Target, a barstar (barnase inhibitor) domain-containing protein from Rhizobium leguminosarum: MGALLGLNEMIYYNVAPDKTFKYDLVVRVDRIVERDEELFQMFWDQGVLPNYFGWNMDALLDSIFLWKTKLNKKKILVDFVVNLATPSRTNKALYQCLRRQIEIWRDEDGVFDVYFRSDPDGDIRKKVENSGRVVTQAEWNERMSSRSKKHS

Starting design, an 86-residue minibinder: MSKEKDKKEIKKLFKEVDKVIKKFEKKIEKVKGNPEKSEKRKDMLDQLKINASILKKTDNPRKKSLLIYLLNYKIRRMKKIIKEKN

Structure prediction before any mutation:
């Protein structure tokens, strides 16, 4: 029985989010965006950014921290229904921020899930995790079952 | 990060936060006649104060590290706004 607490095990690939788990906040990337401004607009339209949002990548990273600290959301989902087509540096910065949030929320009994529904070639996972290990379907199912009992 | 280096860096950061708060409050007074600008600047200042308060209270090293980064970002942005014409 190995440790199950690696950061890479909290981001899911090639699976859809568990429909039965109730989230307090859901942010979806559900259309292809190619420019940073389109990404920011997508988040803005979902009402998850502050009124002073600065329309740059640092501002986005700062705003994601507010979801717990100001909006008091405990169960958060970021769902990449489609993949980002923004510049590589933008993607990496966002993915790194999401990883840091997952680490913090794991320590504080919160849920911060990130799903990449389509990564058949592993290109996103390589950018995010720099790791060769993927969570198997069986491991994912077990984690979802156990987590639903803990957070019901 | 070493605990001694963190404490010194955080102390310097809080001194900078205090300076920025004072200057930004004056900036907010200058735009009282513009409700939209006033509200945005008040919200930004409030969030700086919230982030600083969380940094003072937390023992979570991952949260400390993130907050140091975010506070430095907010300070840089707020200094730019302080230098702008109203």
């Amino acid at each position: 029985m190995g440790a199950l607490l690696g950061l890479n095990e909290m981001i899911y690939y090639n699976v859809a989010p568990d429909k039965t788990f109730k989230y307090d906040l859901v942010v979806r990337v559900d259309r292809i965006v190619e420019r940073d401004e389109e990404l920011f607009q997508m988040f803005w339209d979902q009402g998850v950014l502050p009124n002073y949002f600065g329309w740059n990548m640092d501002a986005l990273l700062d705003s994601i921290f507010l979801w717990k600290t100001k909006l008091n959301k405990k169960k958060i989902l970021v769902d990449f229904v489609v993949n980002l087509a923004t510049p590589s540096r933008t993607n990496k910065a966002l993915y790194q921020c999401l990883r840091r949030q997952i680490e913090i929320w794991r320590d504080e009994d919160g849920v911060f899930d990130v799903y990449f529904r389509s990564d058949p070639d592993g290109d996103i996972r390589k950018k995010v995790e720099n790791s060769g290990r993927v969570v198997t379907q069986a491991e994912w199912n077990e984690r979802m079952s156990s987590r639903s009992k803990k957070h019901s | 990060m070493s605990k001694e280096k963190d404490k010194k860096e955080i102390k310097k950061l809080f001194k900078e936060v205090d300076k920025v708060i004072k200057k930004f409050e004056k900036k907010i007074e200058k735009v009282k006649g513009n409700p939209e600008k006033s509200e945005k600047r008040k919200d930004m200042l409030d969030q700086l104060k919230i982030n600083a308060s969380i940094l003072k209270k937390t023992d979570n090293p991952r949260k400390k590290s993130l907050l140091i980064y975010l506070l430095n970002y907010k300070i840089r942005r707020m200094k730019k706004i302080i230098k702008e014409k109203n």

The site is mostly helical. The target's L61, F65, L66 and I104 offer hydrophobic surface, while its D58, D62, E103, D107 and E108 supply negative charge, and a loop presents N51 and Y52. The binder's second helix runs from that loop toward the target's T69, and its third helix lies across D62, F65 and I104.

Every structure here, and every gain, loss or tie, is a computational estimate rather than a measurement.

## Mutant 1: positions 44 and 50

Does the mutant with M44->L and I50->L improve on the starting design's predicted binding?

Result: Yes, an improvement. Binder L44 rests against target Y52, as the methionine did. Where I50 had no steady partner, L50 reaches target K70, and binder K63 also picks up target F65. Leucine branches farther from the backbone than isoleucine, which may suit both the helix and the reach, though neither change is tested alone. Both carry forward into the best design so far.

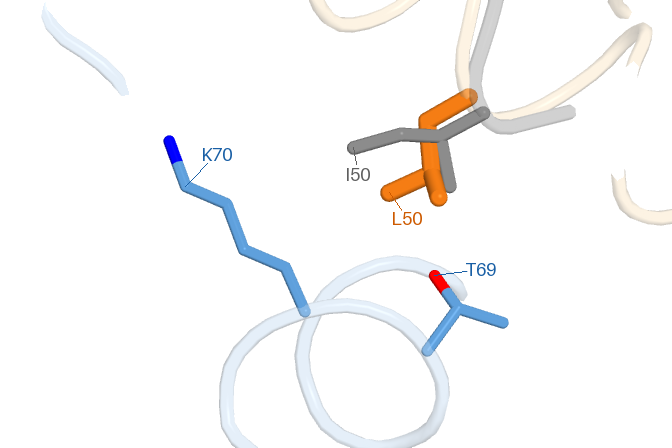
I50->L near target T69 and K70, with the old side chain in gray, the new one in orange and the target's residues in blue. Only one of the repeated predictions is pictured each time, with dashes for its possible hydrogen bonds; some don't hold up in repeat predictions, and the text doesn't count them.

## Mutant 2: positions 40, 43 and 63

How is the computed favourability of binding affected by K40->N, D43->E and K63->R?

Result: It goes down sharply. The shorter N40 only grazes the target's loop, and E43 loses the hydrogen bond that aspartate made to target N51. Binder R63 keeps the salt bridge to target E108 but leaves F65 for W105. Both changes that preserve charge still alter contacts, so length and shape probably matter too.

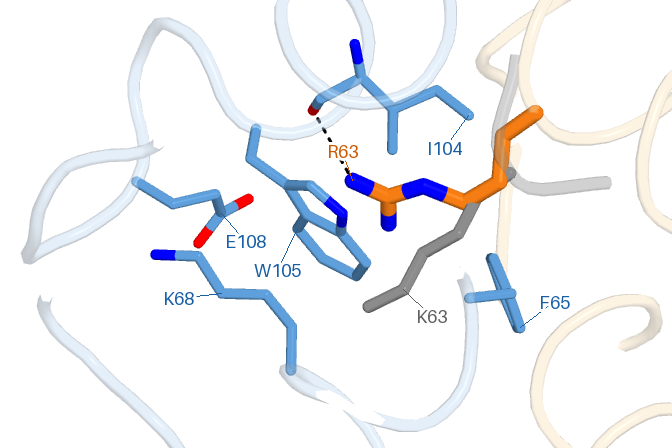
K63->R with target F65, I104, W105 and E108.

## Mutant 3: positions 40, 47 and 62

Are K40->I, Q47->N and R62->K predicted to give the target a stronger partner than the best design so far?

Result: Yes, a stronger partner. Binder I40 lies against target Y52 as well as N51. The shorter N47 gives up target L66 and K70 but forms a hydrogen bond to Y52. Binder K62 keeps a salt bridge to target D107 while losing the one to E103, and binder L50 meets target T69. A closer fit around Y52 may explain the gain. All three changes join the best design so far.

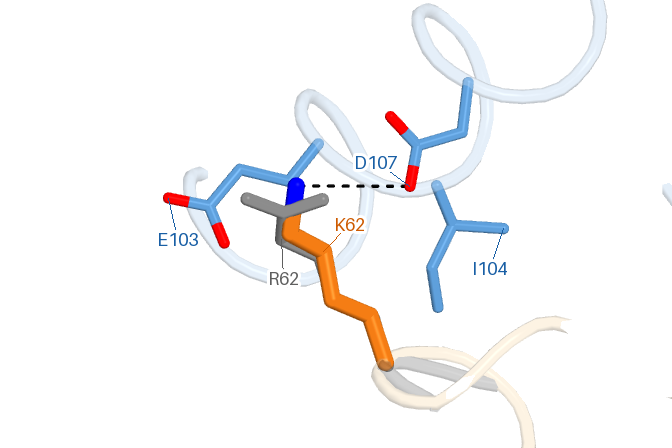
R62->K with target E103, I104 and D107.

## Mutant 4: positions 40, 62 and 67

Do I40->F, K62->R and L67->H leave predicted binding unchanged?

Result: No, binding goes down. Binder F40 keeps target Y52 but loses N51. Binder R62 still pairs with target D107, yet comes close to the target's positively charged R106. Binder H67 stays on target F65, offering a polar ring where leucine offered pure hydrocarbon. Any of these could contribute.

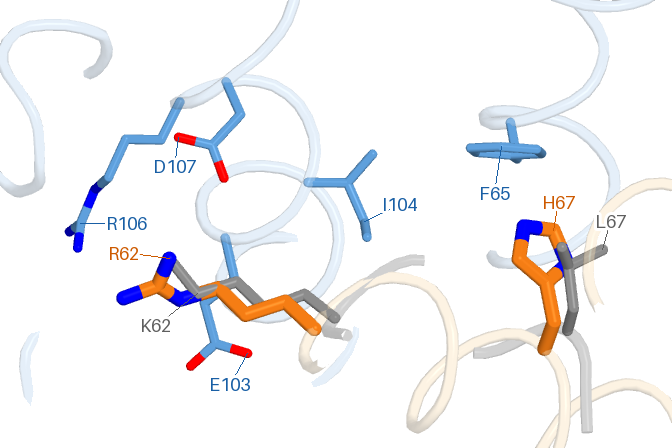
K62->R and L67->H with target F65, E103, R106 and D107.

## Mutant 5: positions 44 and 76

Does the mutant with L44->P and R76->E represent an improvement in modelled binding?

Result: No, a large regression, and the complex cannot be modelled reliably. Binder L44 sat against target Y52, and proline, lacking a backbone NH, tends to disrupt helices. Binder R76 only brushed target D58, but glutamate would bring a negative charge toward it. Both explanations remain inferences.

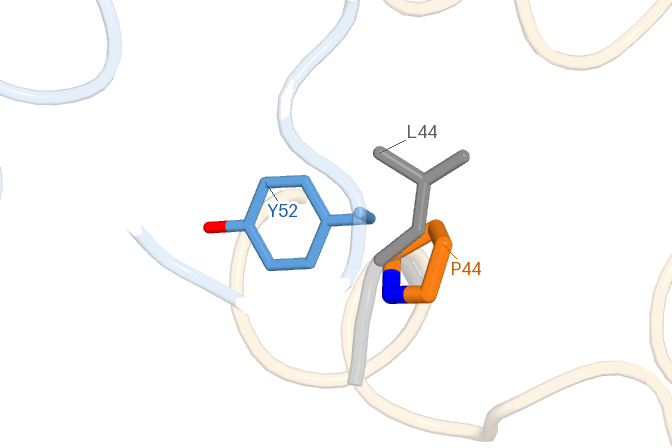
L44->P near target Y52, with the mutant laid onto the earlier design's pose.

## Mutant 6: positions 40, 47 and 63

What happens to the computed favourability of binding with I40->V, N47->F and K63->I?

Result: It drops steeply, leaving no trustworthy arrangement of the two proteins. Valine shortens the binder side chain that met target N51 and Y52. Phenylalanine cannot make binder N47's hydrogen bond to Y52, and isoleucine cannot replace binder K63's salt bridge to target E108. Losing polar anchors at both ends may be too much.

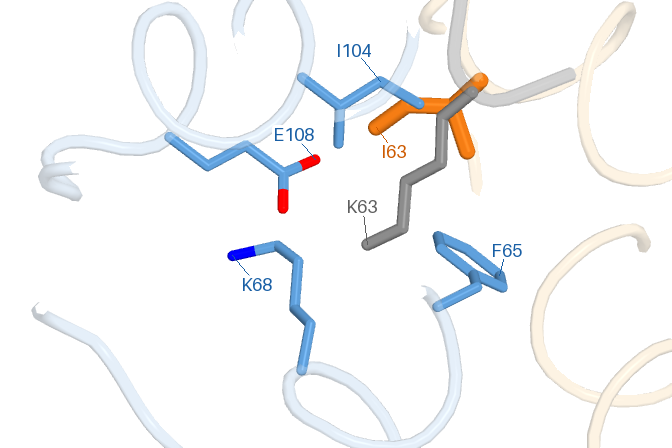
K63->I near target F65, I104 and E108, overlaid on the earlier design's pose.

## Mutant 7: positions 44 and 70

Should we expect L44->R and L70->A to give the target a stronger partner?

Result: No, a much weaker one, whose placement is uncertain. Binder L70 sat in the middle of the site against target L61, D62 and F65, and alanine probably leaves a gap there. Arginine, meanwhile, puts a long, charged side chain where binder L44 met target Y52.

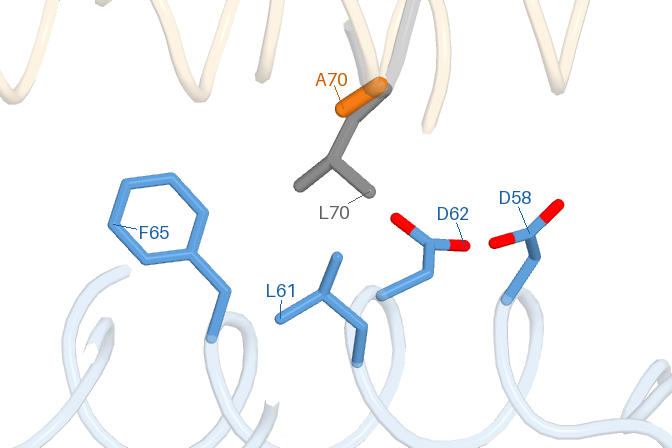
L70->A near target L61, D62 and F65, overlaid on the earlier design's pose.

## Mutant 8: positions 62, 73 and 77

Do K62->R, Y73->F and R77->W leave modelled binding unchanged?

Result: Yes, about unchanged. Binder R62 forms salt bridges to target E103 and D107. Binder F73 keeps target D58 and A59 but loses D62, which gains a hydrogen bond from binder N47. Binder W77 trades arginine's hydrogen bond to the target's Y52 backbone for contact along Y52, F53 and G54. Gains and losses may cancel, and the changes are not kept.

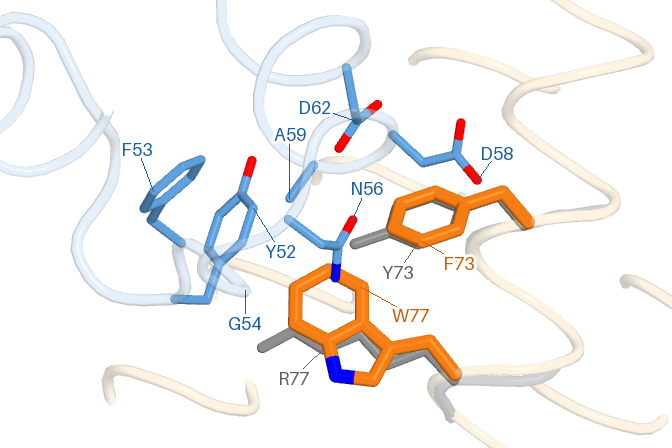
Y73->F and R77->W with target Y52, F53, G54, D58, A59 and D62.

## Mutant 9: positions 39 and 70

Is the mutant with E39->W and L70->F an improvement in predicted binding?

Result: No, a large regression. Binder W39 settles against target N51, which glutamate hardly reached. Binder D43 loses its hydrogen bond to N51 and pairs with target K70, while binder N60 loses its bond to target D107. Binder F70 has the same neighbours as leucine, so the extra bulk at either position may be shifting the fit.

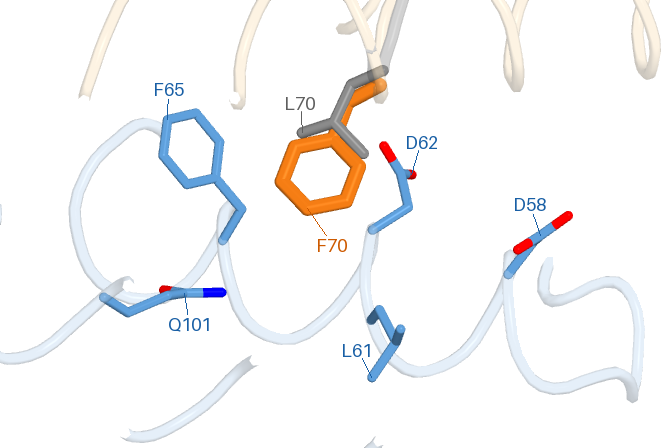
L70->F with target L61, D62 and F65.

## Mutant 10: positions 63 and 70

How do K63->F and L70->Y affect the computed favourability of binding?

Result: It falls a long way. Binder F63 spreads over target F65, K68, T69 and I104 but forfeits the salt bridge to E108. Binder Y70 keeps leucine's partners, yet nearby binder L66 loses target L61 and binder Y69 no longer lies against D58. The larger ring may be crowding the centre.

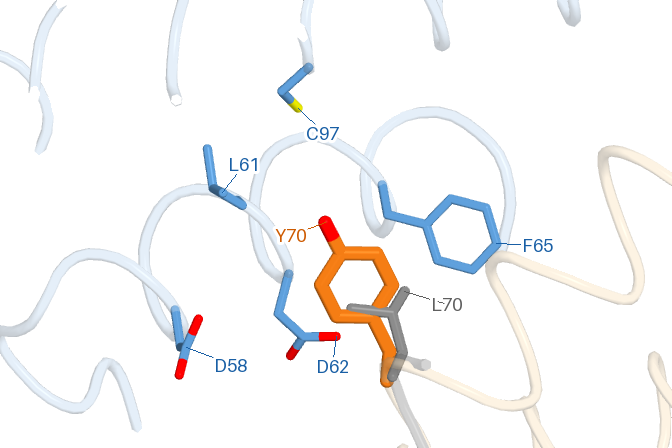
L70->Y with target D58, L61, D62 and F65.

## Mutant 11: positions 50 and 67

Do L50->A and L67->M give the target a stronger predicted partner than the best design so far?

Result: No, a weaker one. Binder A50 loses leucine's contact with target T69, while binder M67 stays on target F65. Binder K62 also switches its salt bridge from target D107 to E103, and binder N60 lets go of D107. Alanine's short reach is a plausible cause, but methionine's effect cannot be separated from it.

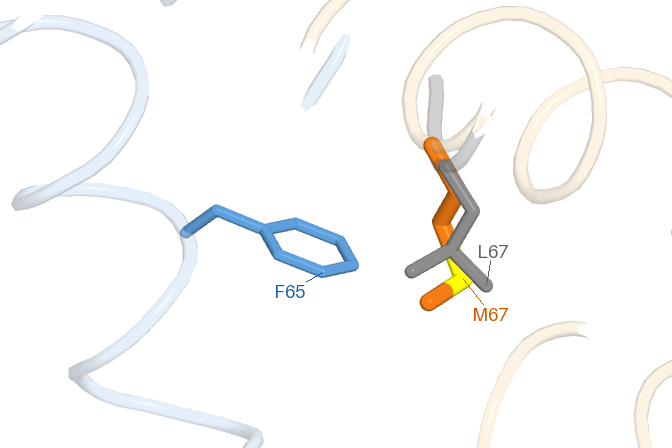
L67->M with target F65.

## Mutant 12: positions 44, 70 and 76

Is predicted binding unchanged by L44->I, L70->A and R76->I?

Result: No, it goes far down, and no dependable model of the complex emerges. Alanine again removes most of the binder side chain facing target L61, D62 and F65. The isoleucines replace a leucine on target Y52 and an arginine that skimmed target D58. Both L70->A mutants also alter position 44, so alanine is a suspect without being the proven cause.

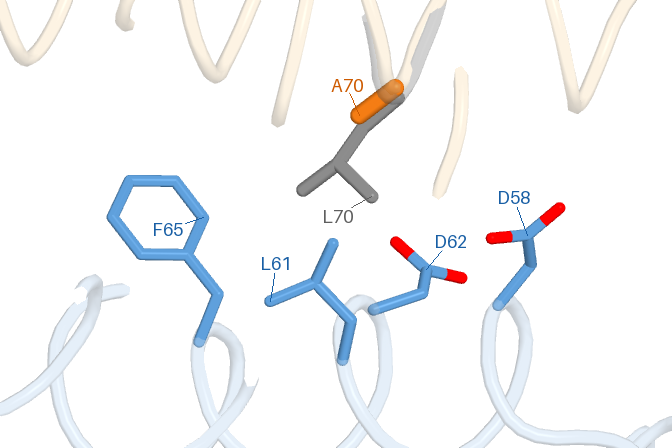
L70->A near target D58, L61, D62 and F65, overlaid on the earlier design's pose.

## Mutant 13: positions 40 and 67

Does the mutant with I40->R and L67->I improve computed binding?

Result: No, it is neither better nor worse. Binder R40 keeps target N51 but loses Y52, and binder I67 covers target F65 as leucine did. Binder K62 also loses target E103 and D107, so these contacts do not readily explain the tie. Both positions appear to have some latitude, but the best design so far stays.

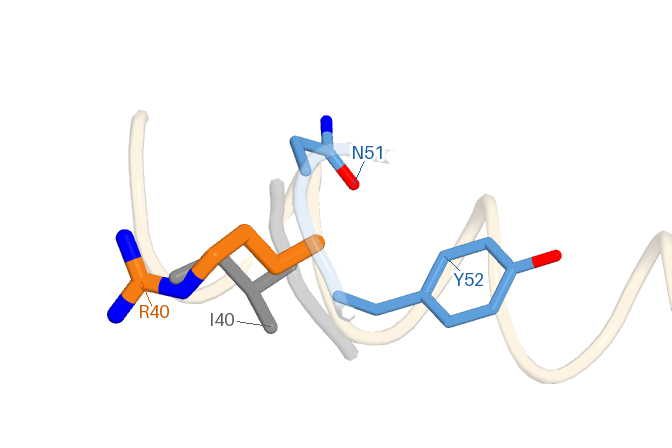
I40->R with target N51 and Y52.

## Mutant 14: positions 47 and 60

How does the modelled favourability of binding respond to N47->D and N60->H?

Result: It goes down. Binder D47 retains the hydrogen bond to target Y52 but places a negative charge near target D62. In the binder's loop, N60 made hydrogen bonds to target D107 and E108, whereas H60 only skims E103 and I104. Repulsion and lost hydrogen bonds could both contribute.

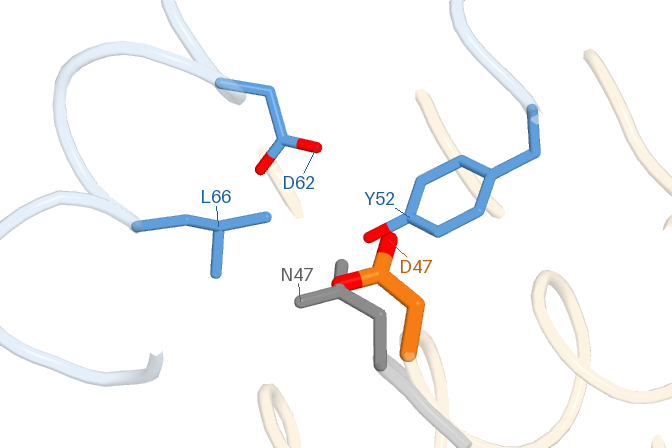
N47->D with target Y52, D62 and L66.

## Mutant 15: positions 70 and 74

Are L70->H and K74->N expected to give the target a stronger partner?

Result: No, a far weaker one. Binder H70 keeps leucine's neighbours but sets a polar ring against the target's hydrophobic L61 and F65. Binder N74, short and neutral, loses lysine's salt bridge to target D62. A new hydrogen bond from binder N47 to D62 apparently cannot compensate.

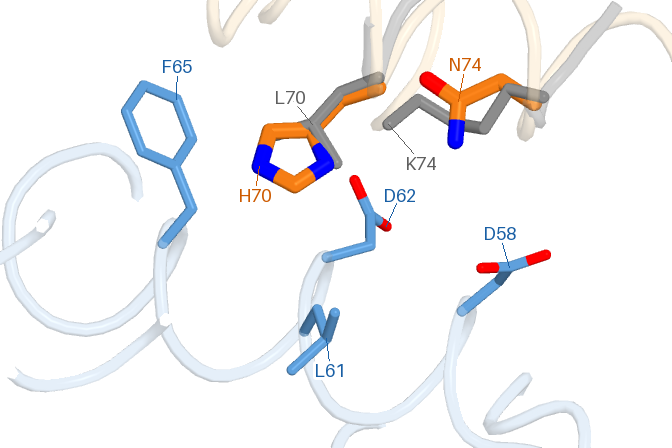
L70->H and K74->N with target L61, D62 and F65.

## Mutant 16: positions 40 and 67

Do I40->Q and L67->Y leave computed binding where it is?

Result: No, binding goes down sharply. Binder Q40 keeps target N51 and loses Y52. Binder Y67 makes only glancing contact with target F65, where leucine sat firmly, and binder K62 loses its salt bridge. Mutant 13 tolerates similar losses at positions 40 and 62, which points tentatively to a poorly fitting tyrosine.

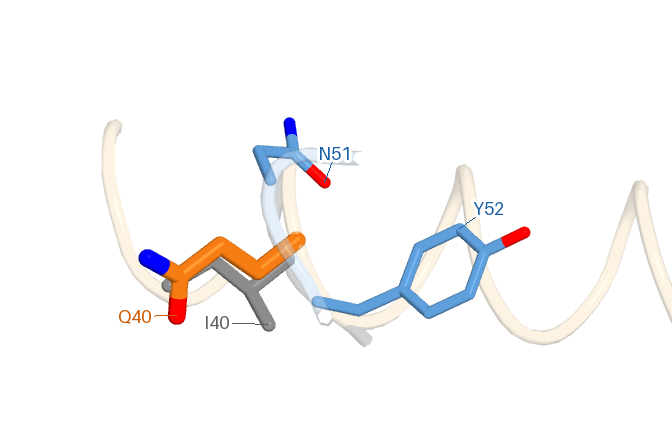
I40->Q with target N51 and Y52.

## Mutant 17: positions 66 and 73

Does the mutant with L66->H and Y73->F represent an improvement in predicted binding?

Result: No, a regression. Binder H66 keeps target F65, R100 and I104 and adds a hydrogen bond to Q101, but loses L61. Binder N60 and K62 both lose their bonds to target D107. Since binder F73 keeps tyrosine's partners and also appears in the neutral mutant 8, polar histidine in a hydrophobic spot is the likelier cause.

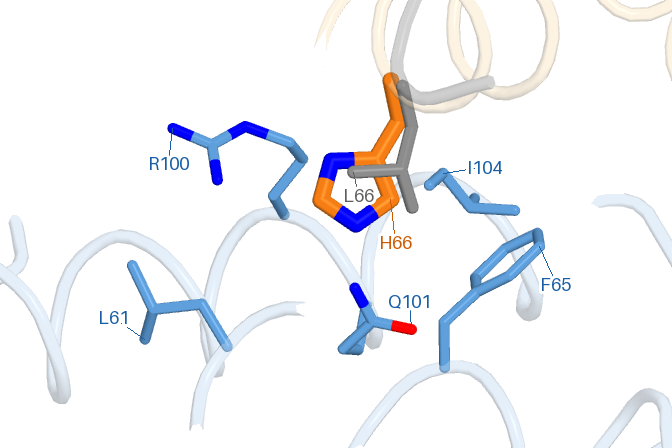
L66->H with target L61, F65, R100, Q101 and I104.

## Mutant 18: positions 70, 74 and 77

How is the computed favourability of binding affected by L70->I, K74->L and R77->L?

Result: It goes down. Binder I70 keeps target D62 and F65 but no longer reaches L61. The new leucines hardly engage the target, giving up binder K74's salt bridge to D62 and binder R77's hydrogen bond to the Y52 backbone. The loss is milder than in the other position 70 mutants, perhaps because isoleucine most resembles leucine.

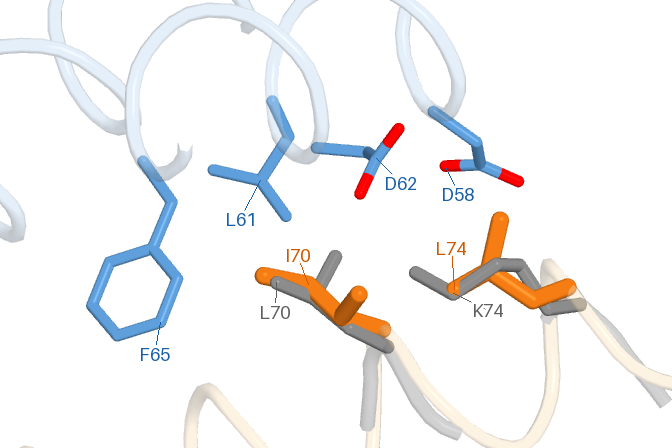
L70->I and K74->L with target L61, D62 and F65.

## Mutant 19: positions 40, 43 and 66

Do I40->K, D43->T and L66->N give the target a stronger predicted partner than the best design so far?

Result: No, a much weaker one, with no convincing placement on the target. Lysine restores the starting residue at binder position 40, and threonine replaces the aspartate that bonded to target N51. Asparagine puts a small polar group where binder L66 met target L61, F65, R100 and I104. As with histidine, polarity there may be costly.

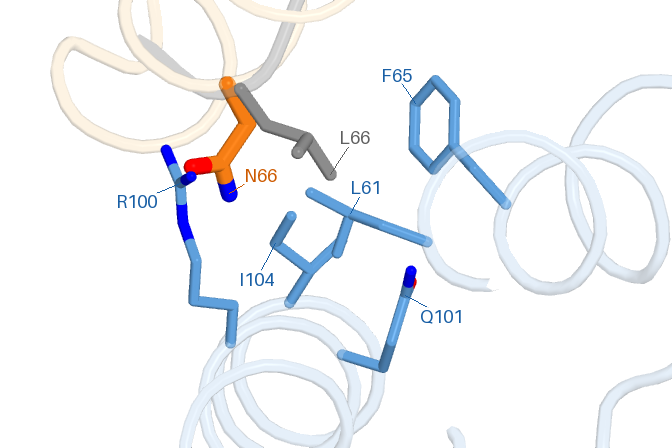
L66->N near target L61, F65, R100 and I104, overlaid on the earlier design's pose.

## What this target wants

The best design overall is mutant 3, carrying K40->I, M44->L, Q47->N, I50->L and R62->K. Its modelled interface is confident, and its predicted binding is far better than the starting design's.

Final sequence: MSKEKDKKEIKKLFKEVDKVIKKFEKKIEKVKGNPEKSEIRKDLLDNLKLNASILKKTDNPKKKSLLIYLLNYKIRRMKKIIKEKN

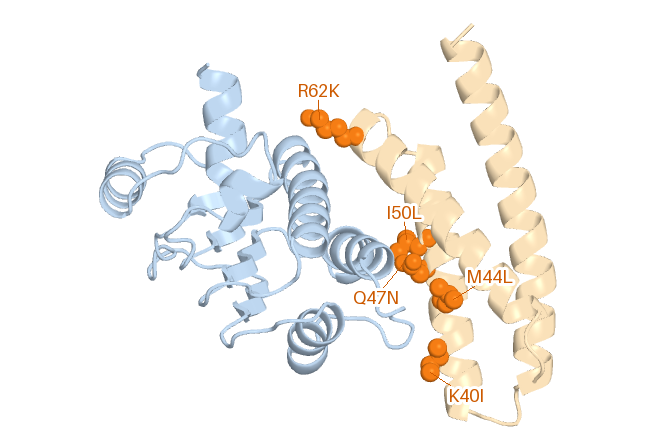
The whole final complex, with the target in pale blue, the binder in pale orange and the side chains that differ from the start as orange spheres.

Because every mutant combines changes, the lessons for single positions are inferences. The predictions favor a leucine core, with binder L66, L67 and L70 against target F65, and L66 and L70 also reaching target L61. Position 70 looks especially demanding, since every mutant replacing it fares worse. Position 67 tolerates isoleucine.

On the second helix, they favor I40, L44 and a neutral, hydrogen-bonding N47 around target Y52, with D43 bonding to target N51 and L50 reaching target T69. Arginine is also tolerated at 40.

Around the core, they favor binder side chains that complement the target's acids: K74 for D62, K63 for E108, lysine or arginine at 62 for D107, and N60 for D107 and E108. Positions 73 and 77 appear more flexible, accepting phenylalanine and tryptophan in one neutral mutant.

The predictions argue against rings, polar groups or alanine in the leucine core, proline in the second helix, negative charge near target D58 and D62, and trading the salt bridges at binder positions 63 and 74 for uncharged side chains.